Designing a nanobody against HypA

The target is hydrogenase maturation factor HypA from Lolliginicoccus: MHELAITESIVDAVCEHAAGRRVRSVQVEIGALCAVVPDAMHFCFDLATAGTIADGAALDLDIITARARCKACDREFVLVDMILLCDCGSADVDVITGREMCIKSMKVG

The starting nanobody, numbered sequentially along its chain, is: DVQLQESGGGLVQAGGSLRLSCAASGSTLSNYMTGWWRQAPGKEREFVARINLSGKVYLADSVKGRFTISIDSAENTLALQMNRLKPEDTAVYYCFALGDDAYWGQGTQVTVSS

The predicted pose of the binder on its target:
């Protein structure tokens, strides 16, 4: 469900941007906090592209490490297991990366 | 778990029509990408038609203008209306649903004679 919904949105955007050109590959950035399983993303992509101009296109997934900055101590740190807590004990943190869901590039022709 | 059961296959003369149905139990089909794939003798399974989570319909080029896919929400069934059938449409037709997991029906034989 989660991976399928993301994949359908990506395919819709790819097909719109391609404007009738055959799509050969798509590079997608997905933040680690989105909690996608890469194999499930590839499986869903193969099915969601069936019957479109992107049928058979390669999916290149780039999983972006989740990082945050503590507002209390101003440290930047990697978010592990989606726990929004600084080592200083503060939960007052800003997420810097890890929520991405975007098409980085695509190759046509 | 979701169980899918196809019906409506059979023998038909070229130019005829058939309506395939896929009854689902265990979950609501509108929460899934659903569709039909087919496998002819000696060939790999191929895409026929699907309905996305958003309700958008996709059809293989070889069936556009001849086949129509729909969901009956009240009956929780997926239908494939097949018109102007050709011998090359002869295949086992499989109902398919994708959500968190993938589910396939057992298949129903469609045979189109010339």
């Amino acid at each position: 469900m989660h991976e399928l919904a993301i994949t359908e949105s990506i395919v819709d955007a790819v097909c719109e941007h391609a404007a009738g050109r055959r799509v050969r590959s798509v590079q997608v950035e997905i933040g680690a906090l989105c909690a996608v399983v890469p194999d499930a993303m590839h499986f869903c992509f193969d099915l969601a592209t069936a019957g479109t101009i992107a049928d058979g296109a390669a999916l290149d997934l780039d999983i972006i490490t989740a990082r945050a900055r503590c507002k209390a101590c101003d440290r930047e740190f990697v978010l592990v297991d989606m726990i929004l807590l600084c080592d200083c004990g503060s939960a007052d943190v800003d997420v810097i990366t890890g929520r991405e869901m975007c098409i980085k590039s695509m190759k046509v022709g | 778990d979701v169980q899918l059961q196809e019906s409506g296959g059979g023998l038909v003369q070229a130019g005829g029509s058939l309506r395939l149905s896929c009854a689902a139990s265990g979950s609501t089909l509108s929460n899934y990408m659903t569709g039909w794939w087919r496998q002819a003798p000696g060939k790999e399974r191929e895409f026929v038609a699907r309905i996305n989570l958003s309700g958008k319909v996709y059809l293989a080029d070889s069936v556009k203008g001849r086949f129509t896919i729909s969901i009956d929400s009240a009956e929780n069934t997926l239908a494939l209306q097949m018109n102007r059938l050709k011998p090359e449409d002869t295949a086992v037709y499989y109902c398919f649903a994708l959500g968190d997991d993938a589910y396939w029906g057992q298949g129903t034989q469609v045979t189109v004679s010339s």

Nothing here was measured: all structures and effects on binding are computed predictions.

Q: The first template, or best design so far, is the starting nanobody. Would the swap M33H in CDR1 be a gain or a loss for binding?

A: A large predicted loss, so the template stays. The binder's Met33 packs against the target's Leu4, Leu47 and Ala48, while the histidine variant has no reliable pose. A stiff, polar ring probably suits this greasy patch less than flexible methionine does.

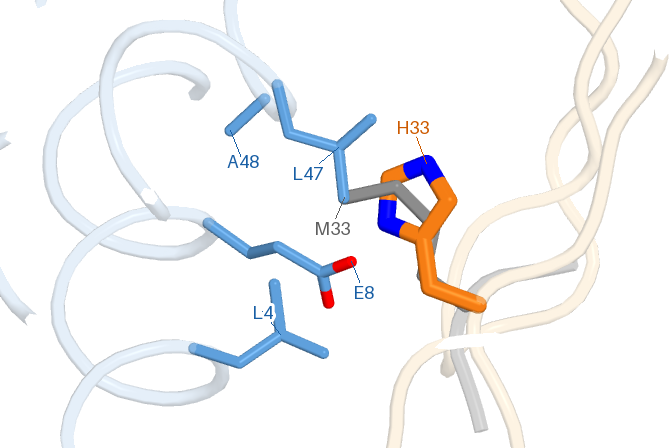
M33H, with the old side chain gray, the new one orange, and target residues Leu4, Glu8, Leu47 and Ala48 blue. Throughout, dashed lines are the polar contacts of just the one model drawn; the description keeps to bonds found in a majority of the models.

Q: Would you keep or drop L98Y, in CDR3?

A: Keep it; predicted binding improves, and this becomes the template. Like the leucine, Tyr98 lies against the target's Leu4, Phe43, Cys44 and Leu47. Its broad ring may cover this hydrophobic surface better, even though the binder's Met33 loses touch with target Leu4 and Ala48.

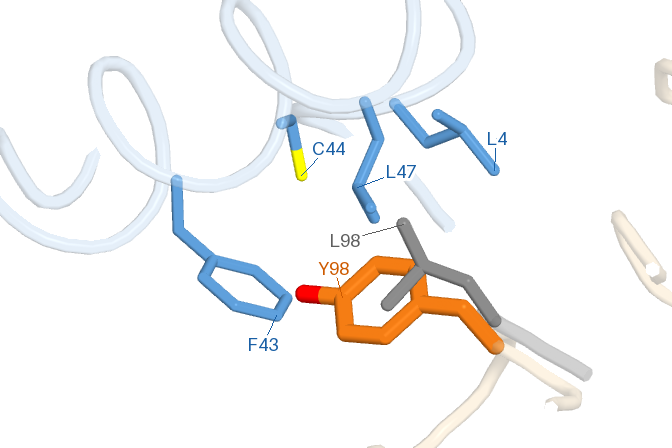
L98Y with the target's Leu4, Phe43, Cys44 and Leu47.

Q: Should I worry that D100G, also in CDR3, might wreck binding?

A: No, it is predicted to enhance it, and Gly100 joins the template. Asp100 hydrogen-bonds to the backbone of target Met1 in the starting design, but only grazes that residue once Tyr98 is present. Glycine grazes it too, so contacts do not explain the gain. Shedding a charge or freeing the loop may help.

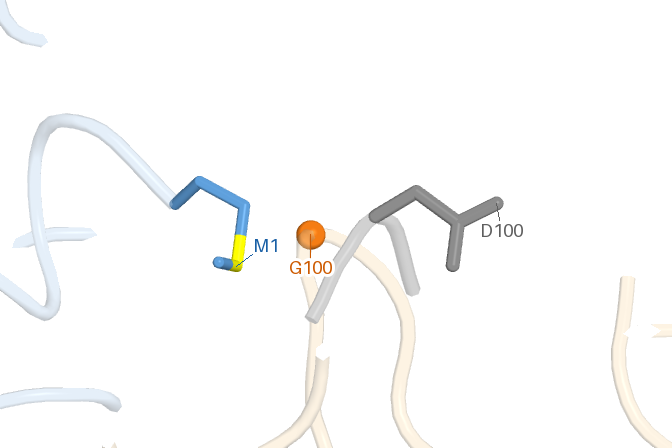
D100G with the target's Met1.

Q: After N52Y/Y58L/G100A, how does the binder compare with the template?

A: It is predicted to bind far worse and is set aside. In the template's CDR2, Asn52 rests on target Glu8 and Tyr58 on target Thr52, while Gly100 in CDR3 brushes target Met1. The variant cannot be placed with confidence, and no single swap can be blamed.

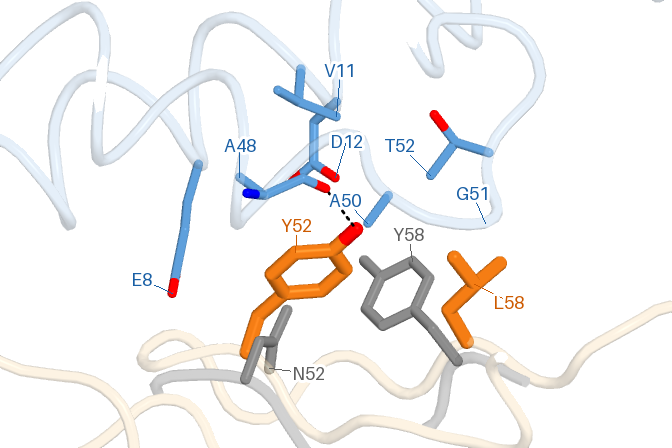
N52Y/Y58L with target residues including Glu8, Asp12, Gly51 and Thr52.

Q: True or false: L53Y/Y58G/F96R would cost the binder some of its binding.

A: True; the predicted loss is large, with no dependable pose, and the template stands. The binder's Leu53, in CDR2, packs on target Met1, Leu4 and Glu8, and its backbone hydrogen-bonds to Glu8. This step enlarges it, removes the Tyr58 ring from target Thr52, and puts a charge where Phe96 of CDR3 meets target Leu47. Any of these could hurt.

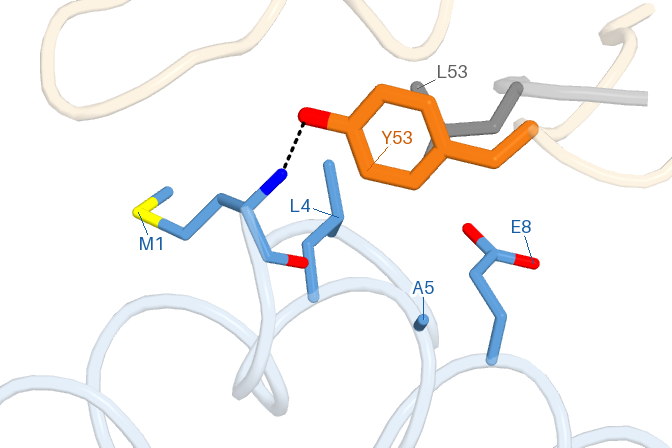
L53Y with the target's Met1, Leu4, Ala5 and Glu8.

Q: Would N31H, in CDR1, be a gain or a loss?

A: Neither; predicted binding is about the same, and the template keeps Asn31. Both side chains make only glancing contact with target Met1, which suggests this position contributes little.

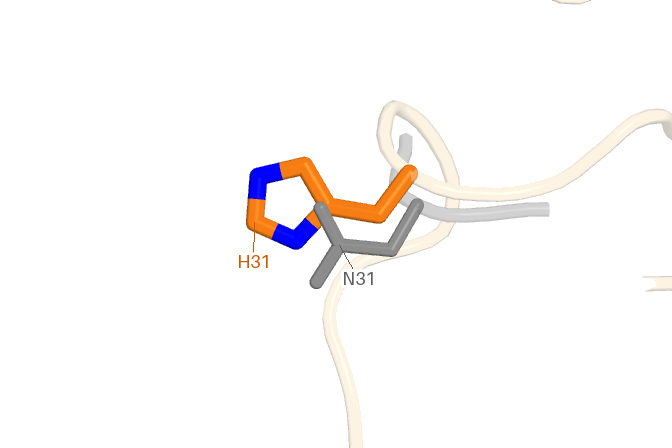
N31H, with no target residue close enough to be drawn.

Q: Would you keep or drop Y98L, which restores the original leucine?

A: Drop it; predicted binding suffers badly. Leu98 still meets target Leu4, Phe43, Cys44 and Leu47. Elsewhere, the binder's Met33 gains target Glu8 and Ala48, its framework Trp37 gains target Ala50, and its Arg50 stops packing on Ala50. The added contacts do not rescue it, so how well position 98 fits probably matters more than which residues it touches.

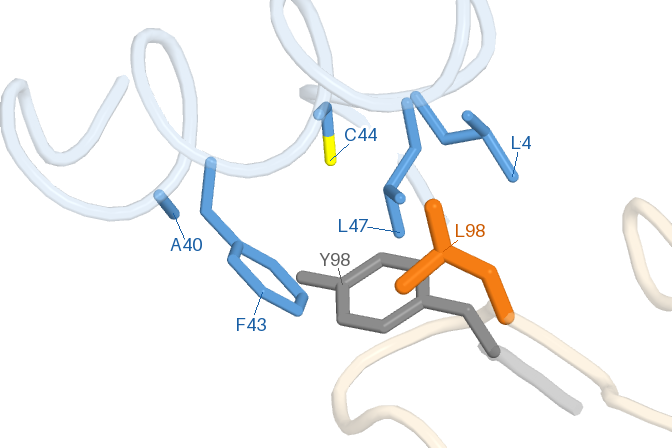
Y98L with the target's Leu4, Ala40, Phe43, Cys44 and Leu47.

Q: Is there reason to fear for binding with R50L, in CDR2?

A: Yes, it is predicted to worsen greatly, so Arg50 stays. This binder arginine packs on target Ala48 and Ala50 and hydrogen-bonds to the backbone of Leu47, Ala48 and Ala50, where a target helix runs into a loop. Leucine's side chain cannot donate such bonds, a likely reason the variant finds no convincing pose.

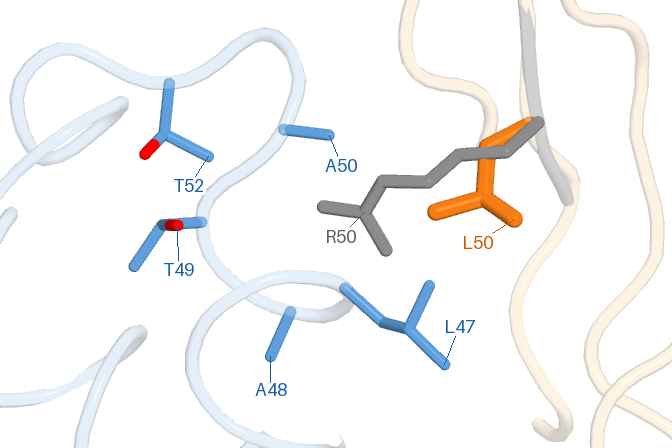
R50L laid onto the template's pose, with target Leu47, Ala48, Thr49, Ala50 and Thr52.

Q: How does the Y98I variant compare with the template?

A: It binds far worse in the prediction, and Tyr98 remains. The tyrosine's packing on target Leu4, Phe43, Cys44 and Leu47 gives way to an uncertain pose. Isoleucine is hydrophobic but short and branched near the backbone, so greasiness alone seems insufficient here.

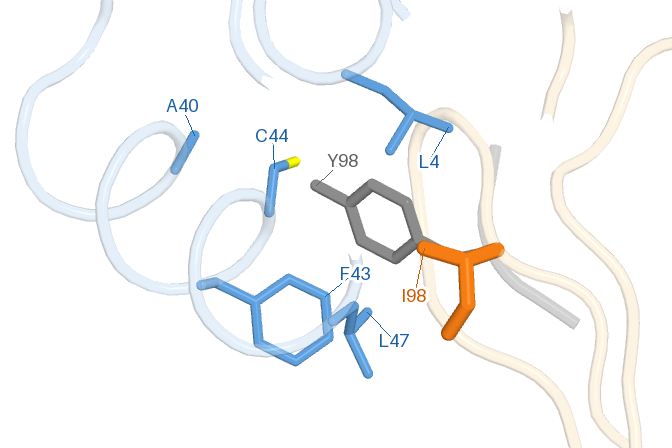
Y98I with the target's Leu4, Ala40, Phe43, Cys44 and Leu47.

Q: True or false: A102Y, in CDR3, would weaken binding.

A: True, predicted binding falls, and the template keeps Ala102. Alanine and tyrosine both pack on target Phe43, so the ring finds no new partner. Meanwhile the binder's Leu53 loses its backbone hydrogen bond to target Glu8, perhaps because the ring shifts how the nanobody sits.

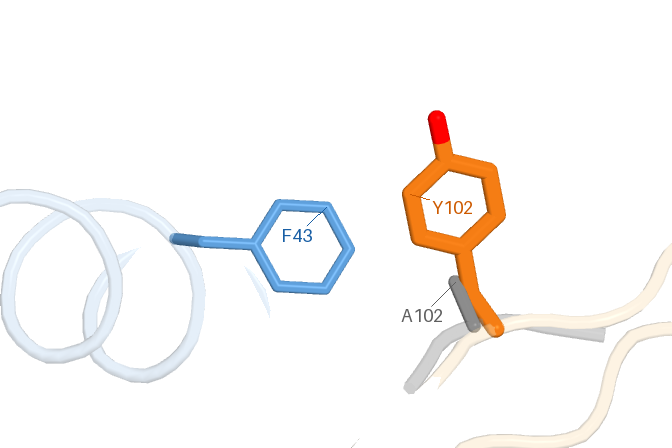
A102Y with the target's Phe43.

Q: Does R50N count as a gain or a loss?

A: A large predicted loss, leaving the template as it is. No trustworthy pose replaces the bonds from Arg50 to the backbone of target Leu47, Ala48 and Ala50. Asparagine can donate hydrogen bonds, but it is short and neutral, so reach, charge or both appear to matter.

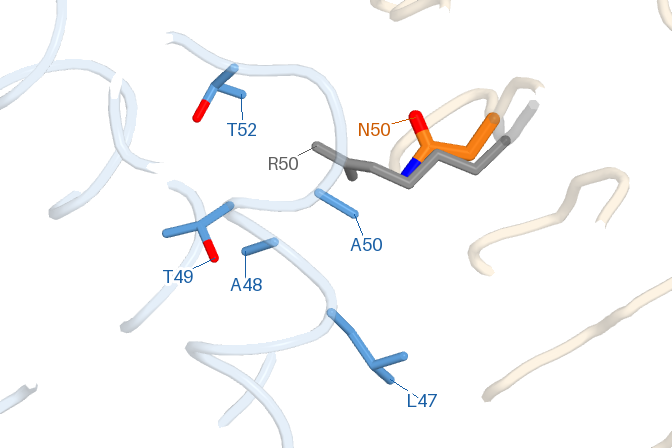
R50N with the target's Leu47, Ala48, Thr49, Ala50 and Thr52.

Q: Would you keep or drop R50K/Y58F/L59F, in CDR2?

A: Keep it; predicted binding improves, and all three swaps enter the template. Lys50 preserves the hydrogen bonds to the backbone of target Leu47, Ala48 and Ala50, though not arginine's packing. Long and positive, it plausibly suits the carbonyl oxygens at the helix end. Phe58 holds target Thr52 and adds Gly51, which Phe59 only skims, as Leu59 does. The credit cannot be divided among the swaps.

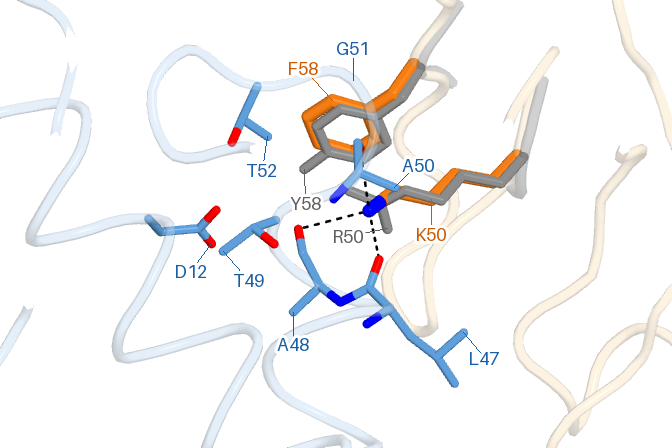
R50K/Y58F with target residues including Leu47, Ala48, Ala50, Gly51 and Thr52.

Q: I'm worried that N52F might damage binding. Should I be?

A: Yes, a large drop is predicted, so Asn52 stays. The asparagine packs on target Glu8; phenylalanine also reaches Asp12 and Ala48, while the binder's Phe58 slips off target Gly51. A bulky nonpolar ring beside acidic side chains may crowd them and shield them from water without offering a hydrogen bond.

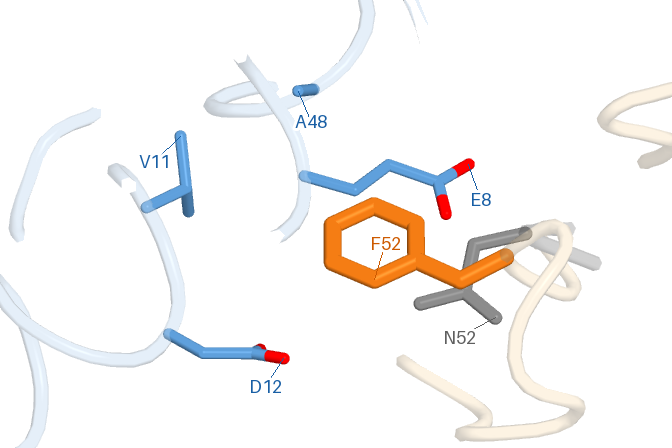
N52F with the target's Glu8, Val11, Asp12 and Ala48.

Q: Following K50V, how does binding compare with the template's?

A: It is expected to be far worse, and Lys50 is retained. The lysine bonds to the backbone of target Leu47, Ala48 and Ala50, whereas the valine variant has no credible pose. Like leucine and asparagine here, valine lacks both reach and positive charge.

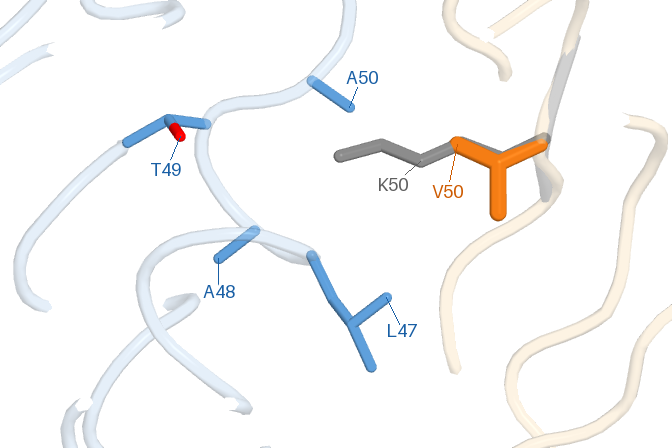
K50V laid onto the template's pose, with target Leu47, Ala48, Thr49 and Ala50.

Q: True or false: N52R would cost some binding.

A: True, predicted binding weakens, and the template is unchanged. Arg52 keeps asparagine's contact with target Glu8, forms a salt bridge with Asp12 and hydrogen-bonds to the backbone of Ala48. However, the binder's Leu53 loses its packing on target Ala5 and Glu8 and its backbone bond to Glu8. The new bonds apparently do not repay the disturbance next door.

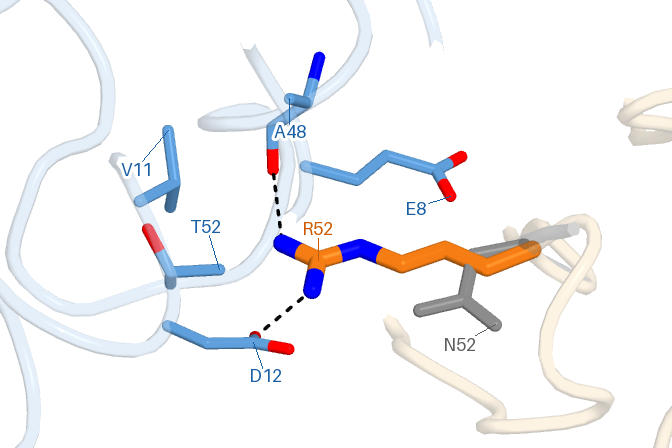
N52R with target residues including Glu8, Asp12 and Ala48.

Q: Would K50S/L53Y/G100I be a gain or a loss?

A: A large predicted loss, with no settled pose, so none of it is carried forward. The step shortens the binder's Lys50, which bonds to the target backbone, enlarges Leu53 against target Met1, Leu4, Ala5 and Glu8, and adds bulk at Gly100 near Met1. Earlier results at position 50 make serine a suspect, but its effect is not isolated.

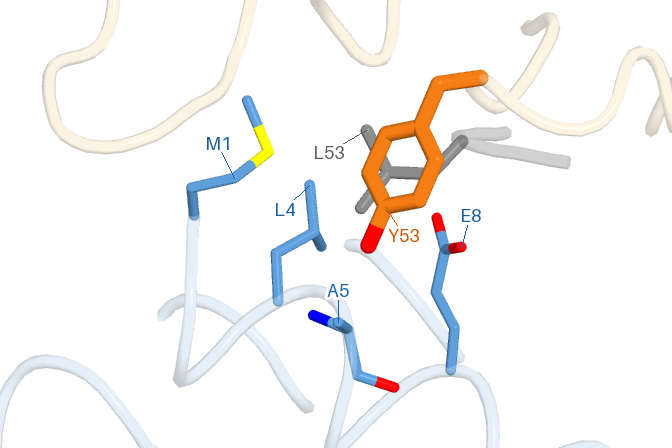
L53Y laid onto the template's pose, with target Met1, Leu4, Ala5 and Glu8.

Q: Would you keep or drop Y98Q?

A: Drop it; predicted binding declines. Gln98 retains tyrosine's contacts with target Leu4, Phe43 and Leu47 but misses Cys44. The binder's Met33 loses target Leu4, while its Gly99 gains a backbone-to-backbone hydrogen bond with target Met1. Glutamine, leucine and isoleucine all fall short of tyrosine, suggesting that this patch favors a large, flat ring.

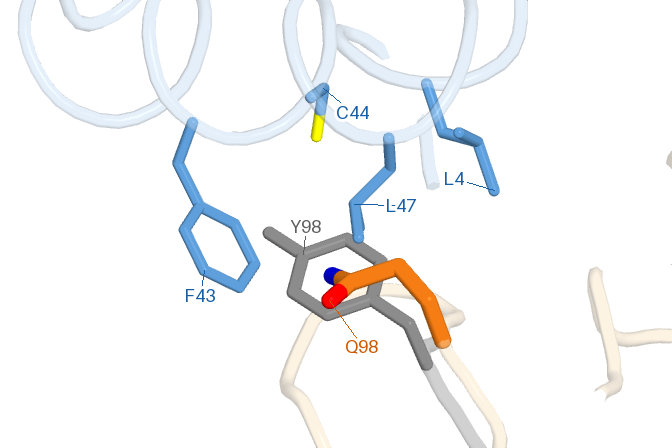
Y98Q with the target's Leu4, Phe43, Cys44 and Leu47.

Q: Should N52K/F58W/G99Y make me anxious about binding?

A: Yes, it is predicted to worsen sharply, and the template stands. Lys52 keeps the contact with target Glu8 and adds a salt bridge to Asp12. Trp58 holds target Thr52 but loses Gly51, and Tyr99 packs on target Met1, which glycine hardly reaches. The cause cannot be singled out, though once again a salt bridge to Asp12 is no guarantee of improvement.

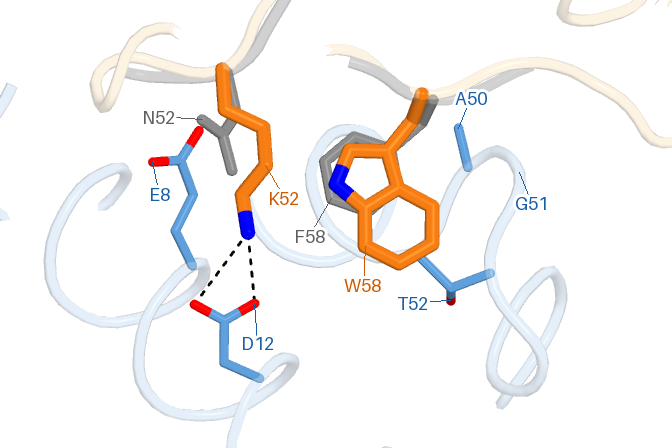
N52K/F58W with the target's Glu8, Asp12, Ala50, Gly51 and Thr52.

Q: With A102R, how does the binder compare with the template?

A: It is predicted to bind comparably, so Ala102 stays. Alanine only brushes target Phe43 in this template, and arginine packs against it without evident benefit. Bulk alone therefore seems not to explain the earlier loss with tyrosine.

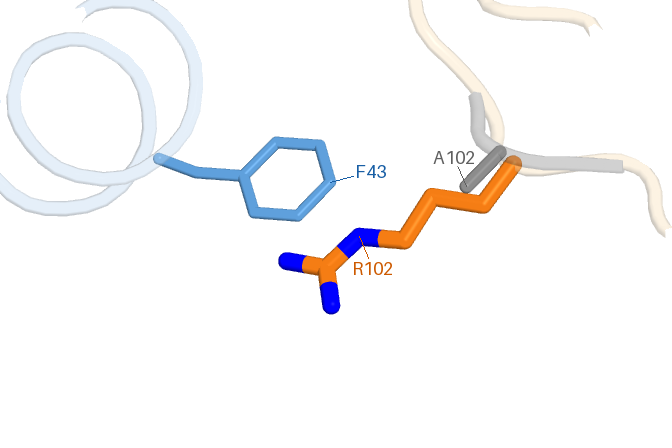
A102R with the target's Phe43.

The best design overall carries R50K/Y58F/L59F/L98Y/D100G. It has a confidently modelled interface and is predicted to bind far better than the starting nanobody.

Its sequence is: DVQLQESGGGLVQAGGSLRLSCAASGSTLSNYMTGWWRQAPGKEREFVAKINLSGKVFFADSVKGRFTISIDSAENTLALQMNRLKPEDTAVYYCFAYGGDAYWGQGTQVTVSS

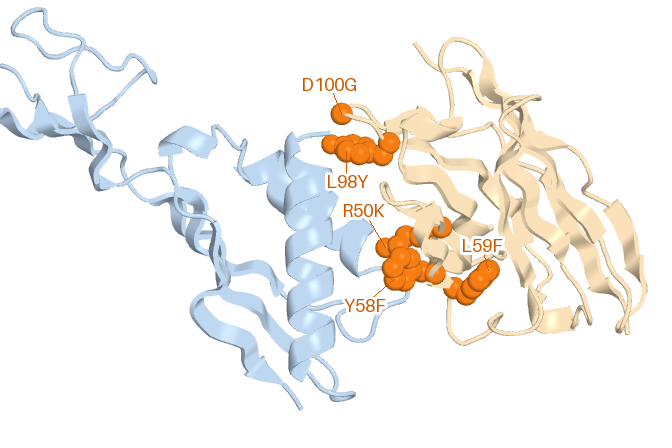
The whole final complex, with the target pale blue, the binder pale orange, and side chains that differ from the start as orange spheres.

The predictions favor a binder that covers the target's hydrophobic helical surface at Leu4, Phe43, Cys44 and Leu47. Tyrosine at binder position 98 does this best of the residues tried, with Met33, Trp37 and Phe96 also packing on target Leu47. They favor a long, positive side chain at binder position 50, lysine or arginine, to bond with the backbone of target Leu47, Ala48 and Ala50.

Around that core, the favored design keeps a small, polar Asn52 beside target Glu8, and Leu53 packed along that helix with its backbone bonded to Glu8. The binder's Phe47 and Phe58 cover the target loop from Ala50 to Thr52, and glycine is preferred to aspartate at binder position 100.

The predictions argue against histidine at binder position 33, shorter neutral residues at 50, bulky ones at 52, leucine, isoleucine or glutamine at 98, and tyrosine at 102. They also warn against chasing extra contacts, such as a salt bridge to target Asp12, at the expense of those already in place.